Notes on a nanobody against the HD-GYP domain of a Clostridium argentinense protein

Target, an HD-GYP domain-containing protein from Clostridium argentinense: MNDIELHCIRVSYLAYNFAKYLNLAEREQFALKEAGALHDFGKLYIDRDILFKKETLNRNEIFIIKQHPILGYDVLKNIKIDSNVLRVILEHHERVDGSGYPNGLRNDEIFYMSKIISLCDSFDAMINIRCYKDKLTFIESMLEIENNLNHQFDEFYGLKFISFLKENKSKLIYM
Starting binder, a nanobody of 112 residues: EVQLVESGGGLVQAGGSLRLSCVASGISISTYLLAWYRQPPGNERDWVATIFYNLTVYADSVKGRFTVSRDNAKNTLYLQMNSLEPEDTATYYCWDLFNGIWGQGTLVTVSS

Folding the sequences together gives this model.
Amino acid sequence: MNDIELHCIRVSYLAYNFAKYLNLAEREQFALKEAGALHDFGKLYIDRDILFKKETLNRNEIFIIKQHPILGYDVLKNIKIDSNVLRVILEHHERVDGSGYPNGLRNDEIFYMSKIISLCDSFDAMINIRCYKDKLTFIESMLEIENNLNHQFDEFYGLKFISFLKENKSKLIYM
Amino acid sequence: EVQLVESGGGLVQAGGSLRLSCVASGISISTYLLAWYRQPPGNERDWVATIFYNLTVYADSVKGRFTVSRDNAKNTLYLQMNSLEPEDTATYYCWDLFNGIWGQGTLVTVSS
């Protein structure tokens, strides 16, 4: 649980500062900050033995974890939160080539804030999270993002995010 | 400045009850994602419960025994702990996800 909450804090911070870098309006910056904080809310409803398993997950356990966007969306749609935030919660694991989940949306169907959170979420996972892979270096993570433009990530926001990372490296190290 | 201050810890007999308080300043408790954690002696912090608006979620080990609530007028989060067991002995912390802020903790000791 501590690793998931710290992840959500870092994604929230990344998304907020990236939104500022993009010159988005303050309301949009705040929505992205909230979306970053809440994107993994559905994991509270996943069996903790599966969620925190140290060993390699089997296919069934992976499927269960992949339900967290739907779980978060279903629970939070009954609360008066920003509908843009709700959409990001549902879509943050969609991939622009249509290979993502839960709905298999393609680039033109994915909300732009979901594209932003997907970048922040993936970068944090590469740098900080060790559930199933060795951590990547800062440079390796930027190369991974670049190599996955138009597959996992939107090209426009992906290129902007790489520039943001390069220009803000010292600030991001202290995250 | 955001601050969280826990209180209400103490010594209690097994089977007893205790209510913890977490007073917040610098945030509105009504709209923030807040949680209770506990750290048993010599162990890592464990999640206890989360509250967000009117949604509450509990760890399996405390379901049916613990209730999280809040008083928006007092900007205070509560943890009502019933049917306490020695395994509930821990320092209890409240936590604000949005700002990444912990309280100082309050010790609960459950004697058998």

Both chains were numbered sequentially from their first residue, so the nanobody positions do not follow an antibody numbering scheme. The target sequence may be one domain of a longer protein. HD-GYP domains are best known as enzymes that break down the bacterial signalling molecule cyclic di-GMP.

The site on the target was mostly helical and mostly greasy. Leu38, Phe41, Leu44, Val75, Leu76 and Ile79 formed its broad hydrophobic part, with Ile81 in a loop beside them. Ile9 and Ala37 added smaller nonpolar patches. Charge came from Glu5, Glu34 and Arg48, with Lys33 close by.

In the starting design, CDR2 of the binder covered much of this surface: Thr50, Phe52, Tyr53, Leu55 and Val57 all made contact. Leu33 in CDR1 reached target Phe41, while Trp95, Leu97 and Phe98 in CDR3 lay over Glu5, Ile9, Glu34 and Ala37. Two framework residues also took part, Tyr37 at target Glu5 and Trp47 at Leu44 and Arg48.

The structures were modelled, and every effect on binding described here is a computed interface score, not a laboratory result. At each step the replacement was made in the parent sequence, meaning the best-scoring design up to that point. A replacement was carried forward only if its predicted binding beat the parent's.

The first step was threonine 50 to alanine. Thr50, in CDR2, rested against target Leu44. The alanine version was less likely to bind, by the model, and the starting design remained the parent sequence. No reliable placement was predicted for Ala50. A plausible reason is that the smaller side chain left Leu44 less well covered.

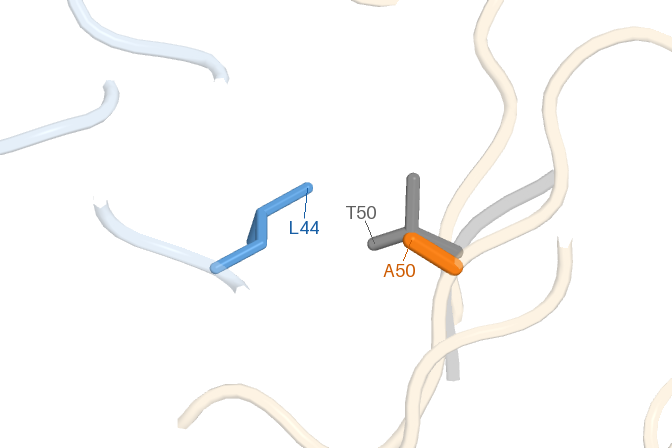
Threonine 50 to alanine near target Leu44, with the old side chain in gray, the new one in orange and the target residue in blue. Here and below, any dashes link polar atoms that lie close in one sampled model; some don't hold up in repeat predictions, and the text doesn't count them.

The next step was leucine 55 to tyrosine, also in CDR2. Leu55 sat among target Phe41, Val75 and Ile79. Predicted binding was reduced, and leucine stayed. The model did not settle on a dependable position for Tyr55. The larger, partly polar ring was probably a poor match for a nonpolar spot that leucine had filled.

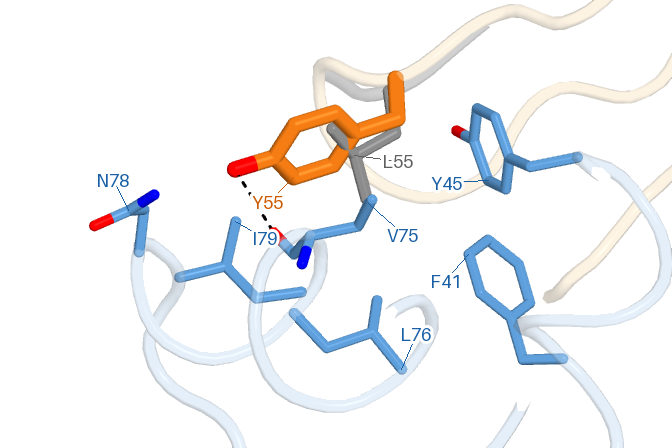
Leucine 55 to tyrosine, with target residues including Phe41, Val75 and Ile79.

Then came phenylalanine 52 to tyrosine, in the middle of CDR2. Phe52 lay against target Leu38, Phe41, Leu76 and Ile81. The tyrosine version was predicted to bind much more tightly, and it became the parent sequence. Tyr52 kept all four hydrophobic contacts and added a hydrogen bond to target Glu34, while binder Trp95 gained contact with Leu6. The likely benefit was a polar group gained without giving up the aromatic ring.

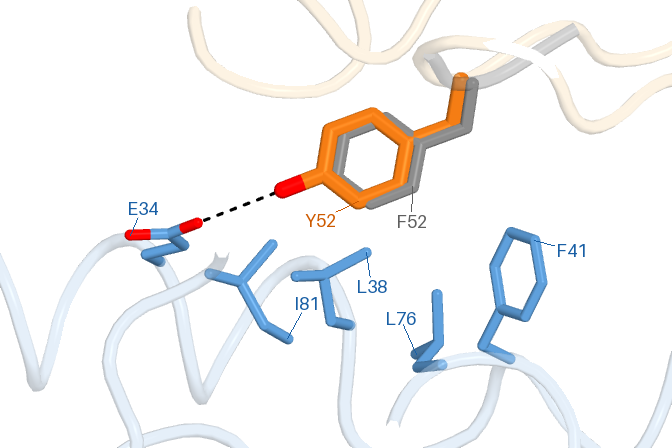
Phenylalanine 52 to tyrosine, with target Glu34, Leu38, Phe41, Leu76 and Ile81.

The same position changed again in the following step, tyrosine 52 to histidine. Tyr52 now held the hydrogen bond to target Glu34 as well as the contacts with Leu38, Phe41, Leu76 and Ile81. By the model, the histidine version was far less likely to bind, and Tyr52 was retained. His52 had no trustworthy predicted placement. Its smaller, more polar ring was probably less suited to the hydrophobic neighbors.

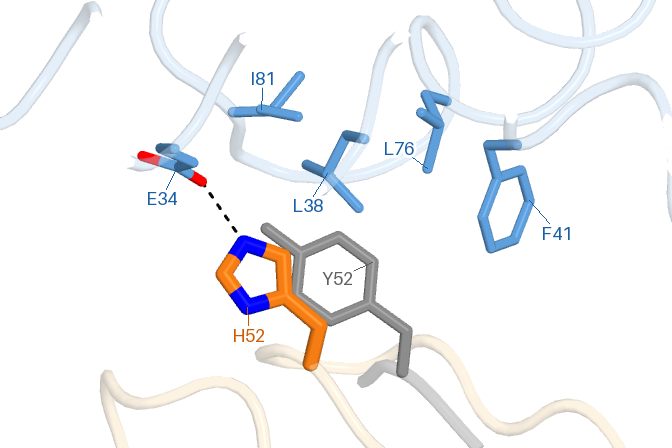
Tyrosine 52 to histidine, with target Glu34, Leu38, Phe41, Leu76 and Ile81.

In CDR3, the next replacement was glycine 100 to methionine. Gly100 made only slight contact with target Ile9. Predicted binding was greatly reduced, so the glycine was kept. The model gave no secure position for Met100. One likely reason is size: glycine has no side chain, and a long one may not have fitted there.

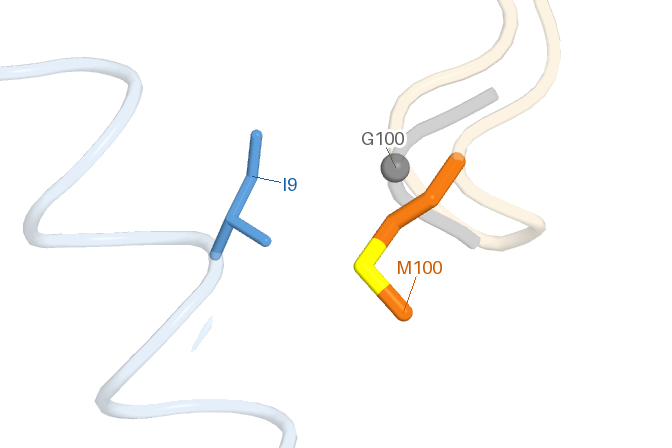
Glycine 100 to methionine beside target Ile9.

The step after that was leucine 33 to isoleucine, in CDR1. In the parent sequence Leu33 touched target Leu38 and Phe41. The isoleucine version was predicted to bind much more weakly, and Leu33 stayed in place. Where Ile33 would sit was left uncertain. The two side chains are equally greasy and equal in size, so the difference in branching was probably what mattered.

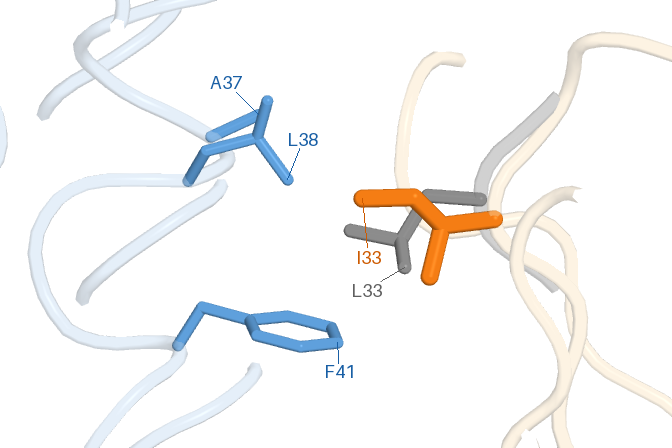
Leucine 33 to isoleucine, with target Ala37, Leu38 and Phe41.

The same pair of amino acids was then exchanged in CDR2: leucine 55 to isoleucine. Leu55 was in contact with target Phe41, Val75 and Ile79. This version was more likely to bind, by the model, and Ile55 entered the parent sequence. Ile55 touched the same three residues, and binder Leu33 gained contact with Ala37. The branched shape may have suited this spot slightly better, though the contacts at position 55 itself did not show how.

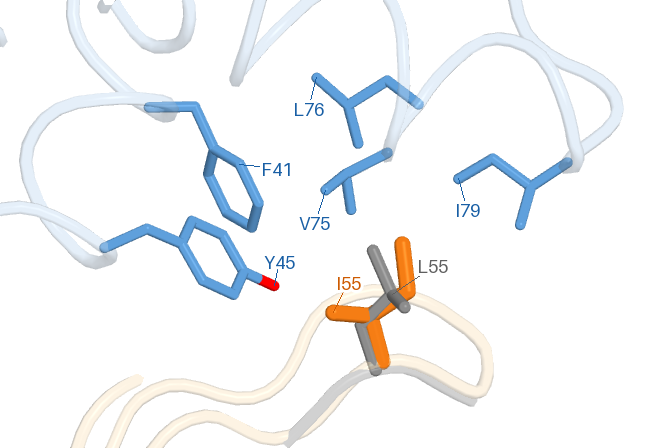
Leucine 55 to isoleucine, with target residues including Phe41, Val75 and Ile79.

Next was asparagine 99 to aspartate, in CDR3. Asn99 formed a hydrogen bond with target Lys33. Predicted binding was essentially unchanged, and the parent sequence kept its asparagine. Asp99 formed a salt bridge with Lys33, and binder Tyr37 gained contact with Asn2. Opposite charges do attract, but burying them away from water has a cost, which may have cancelled the gain.

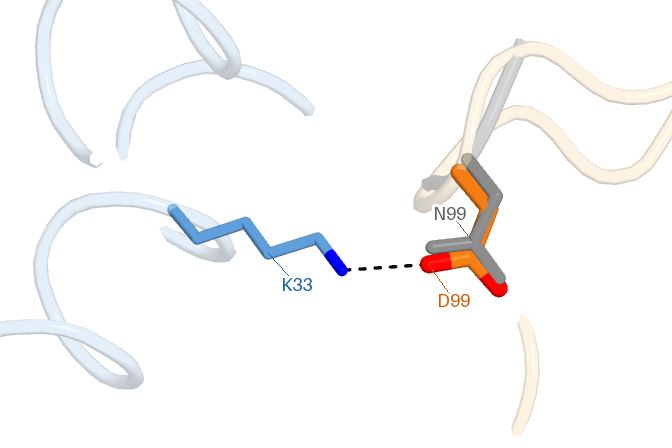
Asparagine 99 to aspartate near target Lys33.

Two positions earlier in the same loop, the next replacement was leucine 97 to phenylalanine. In this parent sequence Leu97 leaned on target Glu5. The phenylalanine version was predicted to bind far more weakly, and leucine was retained. Phe97 still touched Glu5, but contacts disappeared elsewhere: Leu33 with Ala37, Trp95 with Leu6, and Phe98 with Glu34. The bulkier ring may have disturbed its neighbors in the binder.

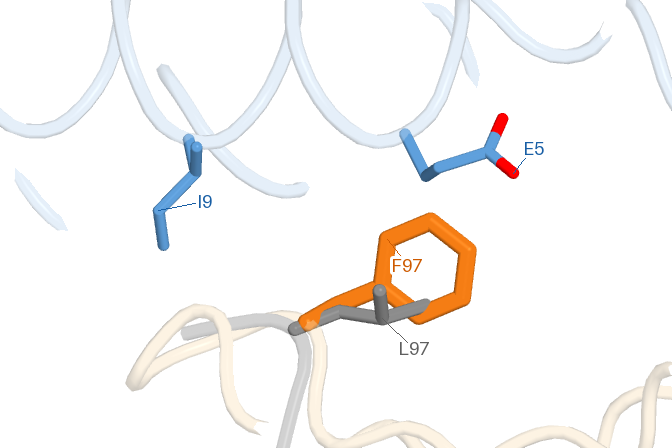
Leucine 97 to phenylalanine, with target Glu5 and Ile9.

Position 50 returned in the next step, with threonine 50 to tyrosine. As before, Thr50 lay against target Leu44. By the model this version was far less likely to bind, and threonine was kept. Tyr50 received no dependable placement. In this particular parent sequence, the much larger side chain probably lacked room.

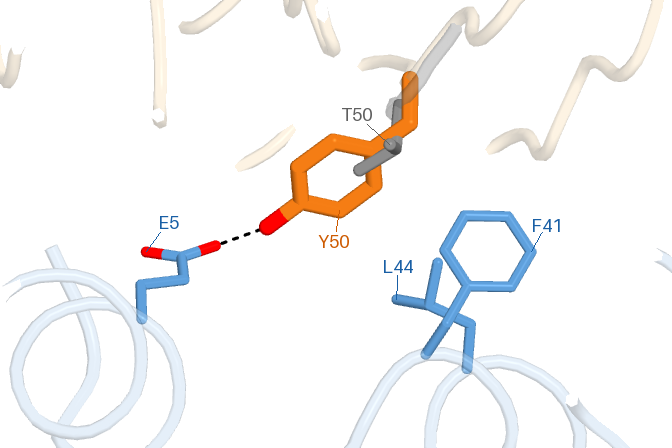
Threonine 50 to tyrosine, with target Glu5, Phe41 and Leu44.

The step that followed was asparagine 99 to glutamate. Asn99 was still hydrogen-bonded to target Lys33. Predicted binding stayed about level, and the asparagine remained. Glu99 made no lasting contact with the target. Leu97 gained Ala37 and Leu38, while Leu33 lost those same two residues and Tyr52 lost its hydrogen bond to Glu34. These gains and losses may have roughly balanced.

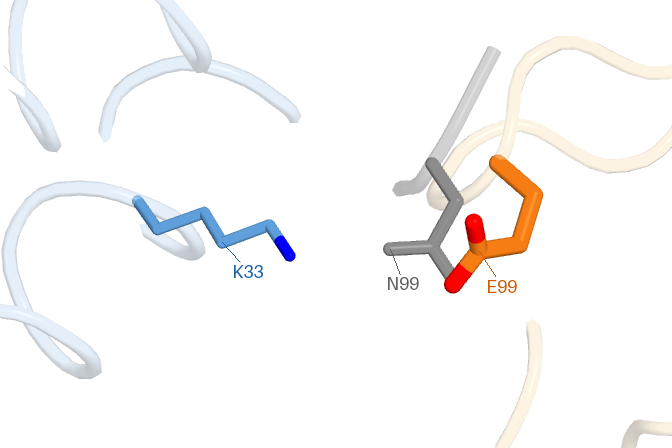
Asparagine 99 to glutamate near target Lys33.

Then tryptophan 95 was replaced, in the step tryptophan 95 to isoleucine. Trp95, in CDR3, covered target Leu6 and Ile9. The isoleucine version was predicted to bind more tightly, and it became the parent sequence. The contacts do not explain this: Ile95 had no lasting contact with the target, and the hydrogen bond from Tyr52 to Glu34 was lost. Relief of crowding within the binder is possible, but the model does not show it directly.

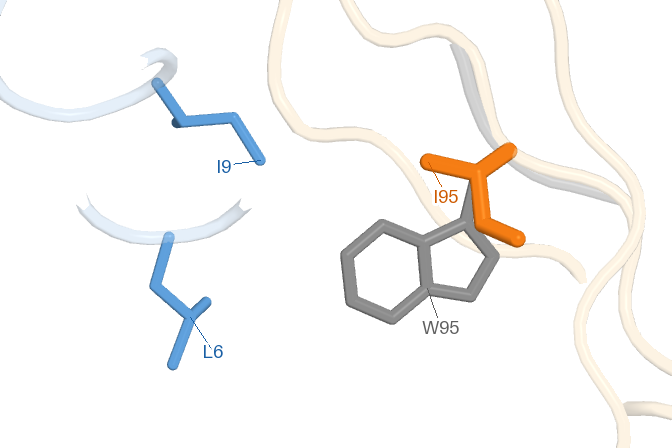
Tryptophan 95 to isoleucine, with target Leu6 and Ile9.

The next step combined four replacements: tyrosine 32 to glutamine, threonine 50 to tyrosine, isoleucine 55 to leucine, and leucine 97 to phenylalanine. Tyr32 had no lasting target contact, Thr50 touched Leu44, Ile55 touched Phe41, Val75 and Ile79, and Leu97 only grazed Ile9 and Ala37. Predicted binding was improved, and all four entered the parent sequence. Gln32 still made no contact. Tyr50 covered target Phe41 and Leu44, Leu55 kept Phe41 and Val75, and Phe97 reached Glu5, Cys8 and Ile9. In the framework, Arg45 formed a salt bridge with target Glu5, and Asp46 formed one with Arg48. Hydrogen bonds from Tyr37 to Glu5 and from Asn99 to Lys33 were lost. Broader aromatic coverage may have helped, but this step cannot divide the credit among the four.

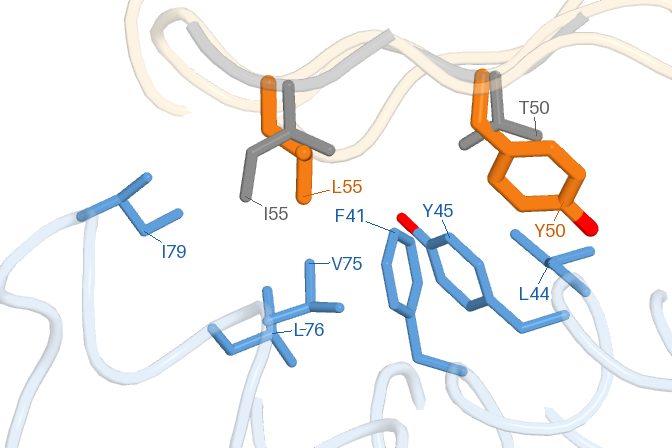
Isoleucine 55 to leucine and threonine 50 to tyrosine, with target residues including Phe41, Leu44 and Val75.

Another group of four followed: tyrosine 52 to phenylalanine, tyrosine 53 to glutamine, phenylalanine 98 to tyrosine, and asparagine 99 to serine. Tyr52 touched target Leu38, Leu76, Ile79 and Ile81, and Tyr53 touched Ile79 and Ile81. Phe98 covered Glu34, Ala37 and Leu38, while Asn99 was only just within reach of Lys33. The combination was far less likely to bind, by the model, and none of it was kept. No reliable position was predicted for any of the four new residues. Added polarity at nonpolar contacts may have contributed, but the share of each replacement is unknown.

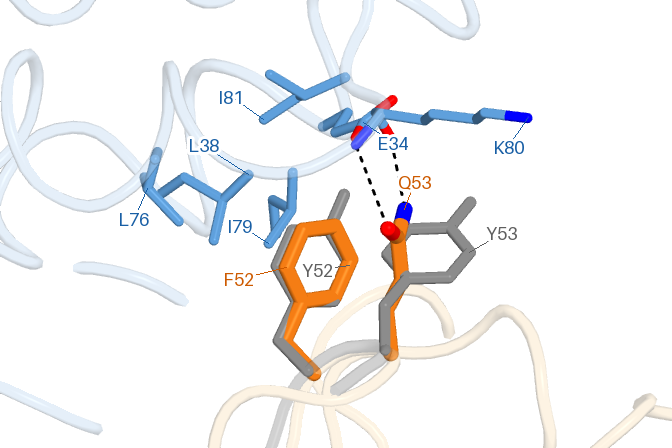
Tyrosine 52 to phenylalanine and tyrosine 53 to glutamine, with target residues including Leu38, Leu76, Ile79 and Ile81.

The next step was glutamine 32 to tyrosine, in CDR1. Gln32 had no lasting contact with the target. Predicted binding was reduced, and glutamine stayed. Tyr32 made no lasting contact either, and the hydrogen bond between Tyr52 and target Glu34 even reappeared. However, Phe98 exchanged target Ala37 and Leu38 for Lys33. That swap of nonpolar neighbors for a charged one may account for part of the loss.

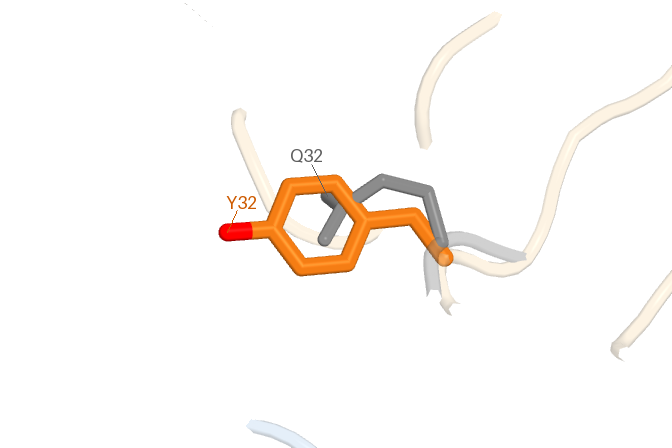
Glutamine 32 to tyrosine, where no target residue is close enough to be drawn.

Tyrosine 50 to tryptophan came next. Tyr50, in CDR2, lay over target Phe41 and Leu44. The tryptophan version was predicted to bind more weakly, and tyrosine was retained. Trp50 kept both contacts and added Ile4, but binder Tyr53 lost Ile81. The extra bulk probably cost more nearby than it gained.

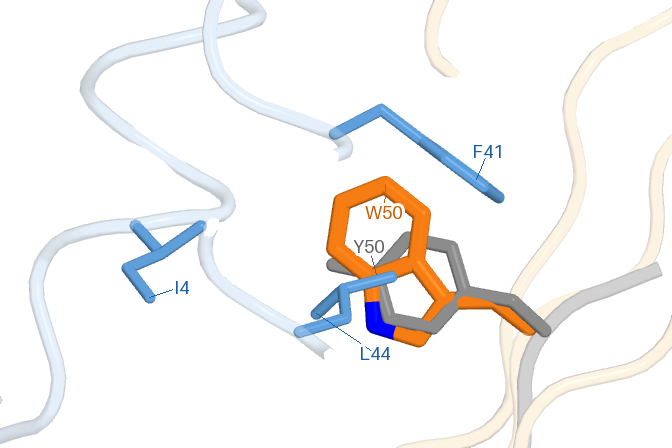
Tyrosine 50 to tryptophan, with target Ile4, Phe41 and Leu44.

The last step was tyrosine 52 to methionine. Tyr52 touched target Leu38, Leu76, Ile79 and Ile81. By the model, this version was less likely to bind, and the parent sequence did not change. Met52 kept only Leu38 and Ile79, and contacts were also lost between Leu33 and Ala37 and between Tyr53 and Ile81. A flexible chain was probably a poorer cover for this surface than a flat ring.

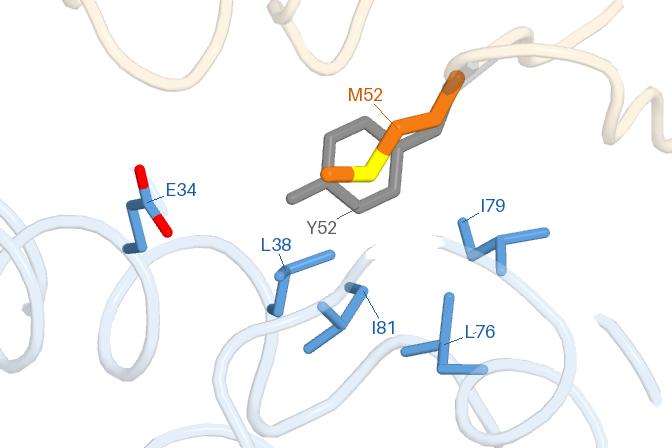
Tyrosine 52 to methionine, with target residues including Leu38, Leu76, Ile79 and Ile81.

The best design overall was therefore the parent sequence produced by the first group of four replacements: EVQLVESGGGLVQAGGSLRLSCVASGISISTQLLAWYRQPPGNERDWVAYIYYNLTVYADSVKGRFTVSRDNAKNTLYLQMNSLEPEDTATYYCIDFFNGIWGQGTLVTVSS

It was predicted to bind far more tightly than the starting design, from which it differed by Gln32, Tyr50, Tyr52, Ile95 and Phe97. Position 55 had gone from leucine to isoleucine and back.

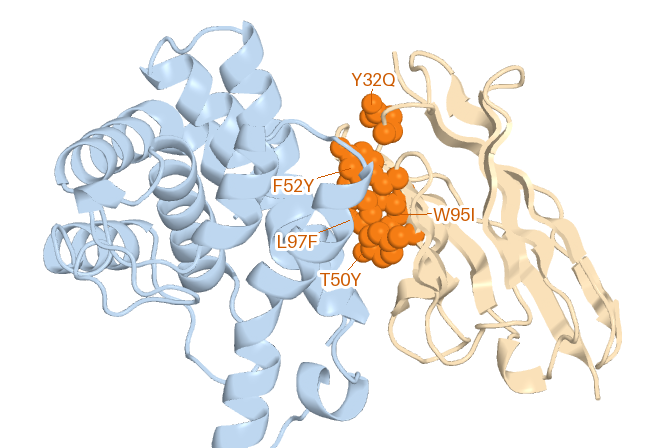
The whole final complex, with the target in pale blue, the binder in pale orange and the side chains that differ from the start as orange spheres.

What did this target want from a binder? The predictions favored a hydrophobic CDR2 with an aromatic center. Position 52 carried the clearest lesson: tyrosine scored better than phenylalanine, histidine or methionine where each was compared singly. Its hydrogen bond to target Glu34 came and went without tracking the predictions, so that bond cannot be the whole explanation. Position 55 called for a medium-sized aliphatic residue, leucine or isoleucine, and not tyrosine. At position 33, leucine was favored over isoleucine.

Other preferences depended on the surrounding sequence. Tyrosine 50 and phenylalanine 97 each did badly alone in earlier parents, yet both belonged to the favored group of four. Once Tyr50 was in place, tryptophan was too much. Isoleucine was favored over tryptophan at position 95, and glutamine over tyrosine at 32, although neither preference came from an obvious contact of its own.

Near target Lys33, asparagine, aspartate and glutamate at position 99 scored about alike, so adding negative charge there was not a route to improvement. Glycine 100 was best left without a side chain. Tyr53 and Phe98 covered nonpolar surface in the final model, but they were changed only as part of a group, so their individual importance is unproven. The same caution applies to the salt bridges from Arg45 to target Glu5 and from Asp46 to target Arg48, which suit the charges but were never tested by replacement.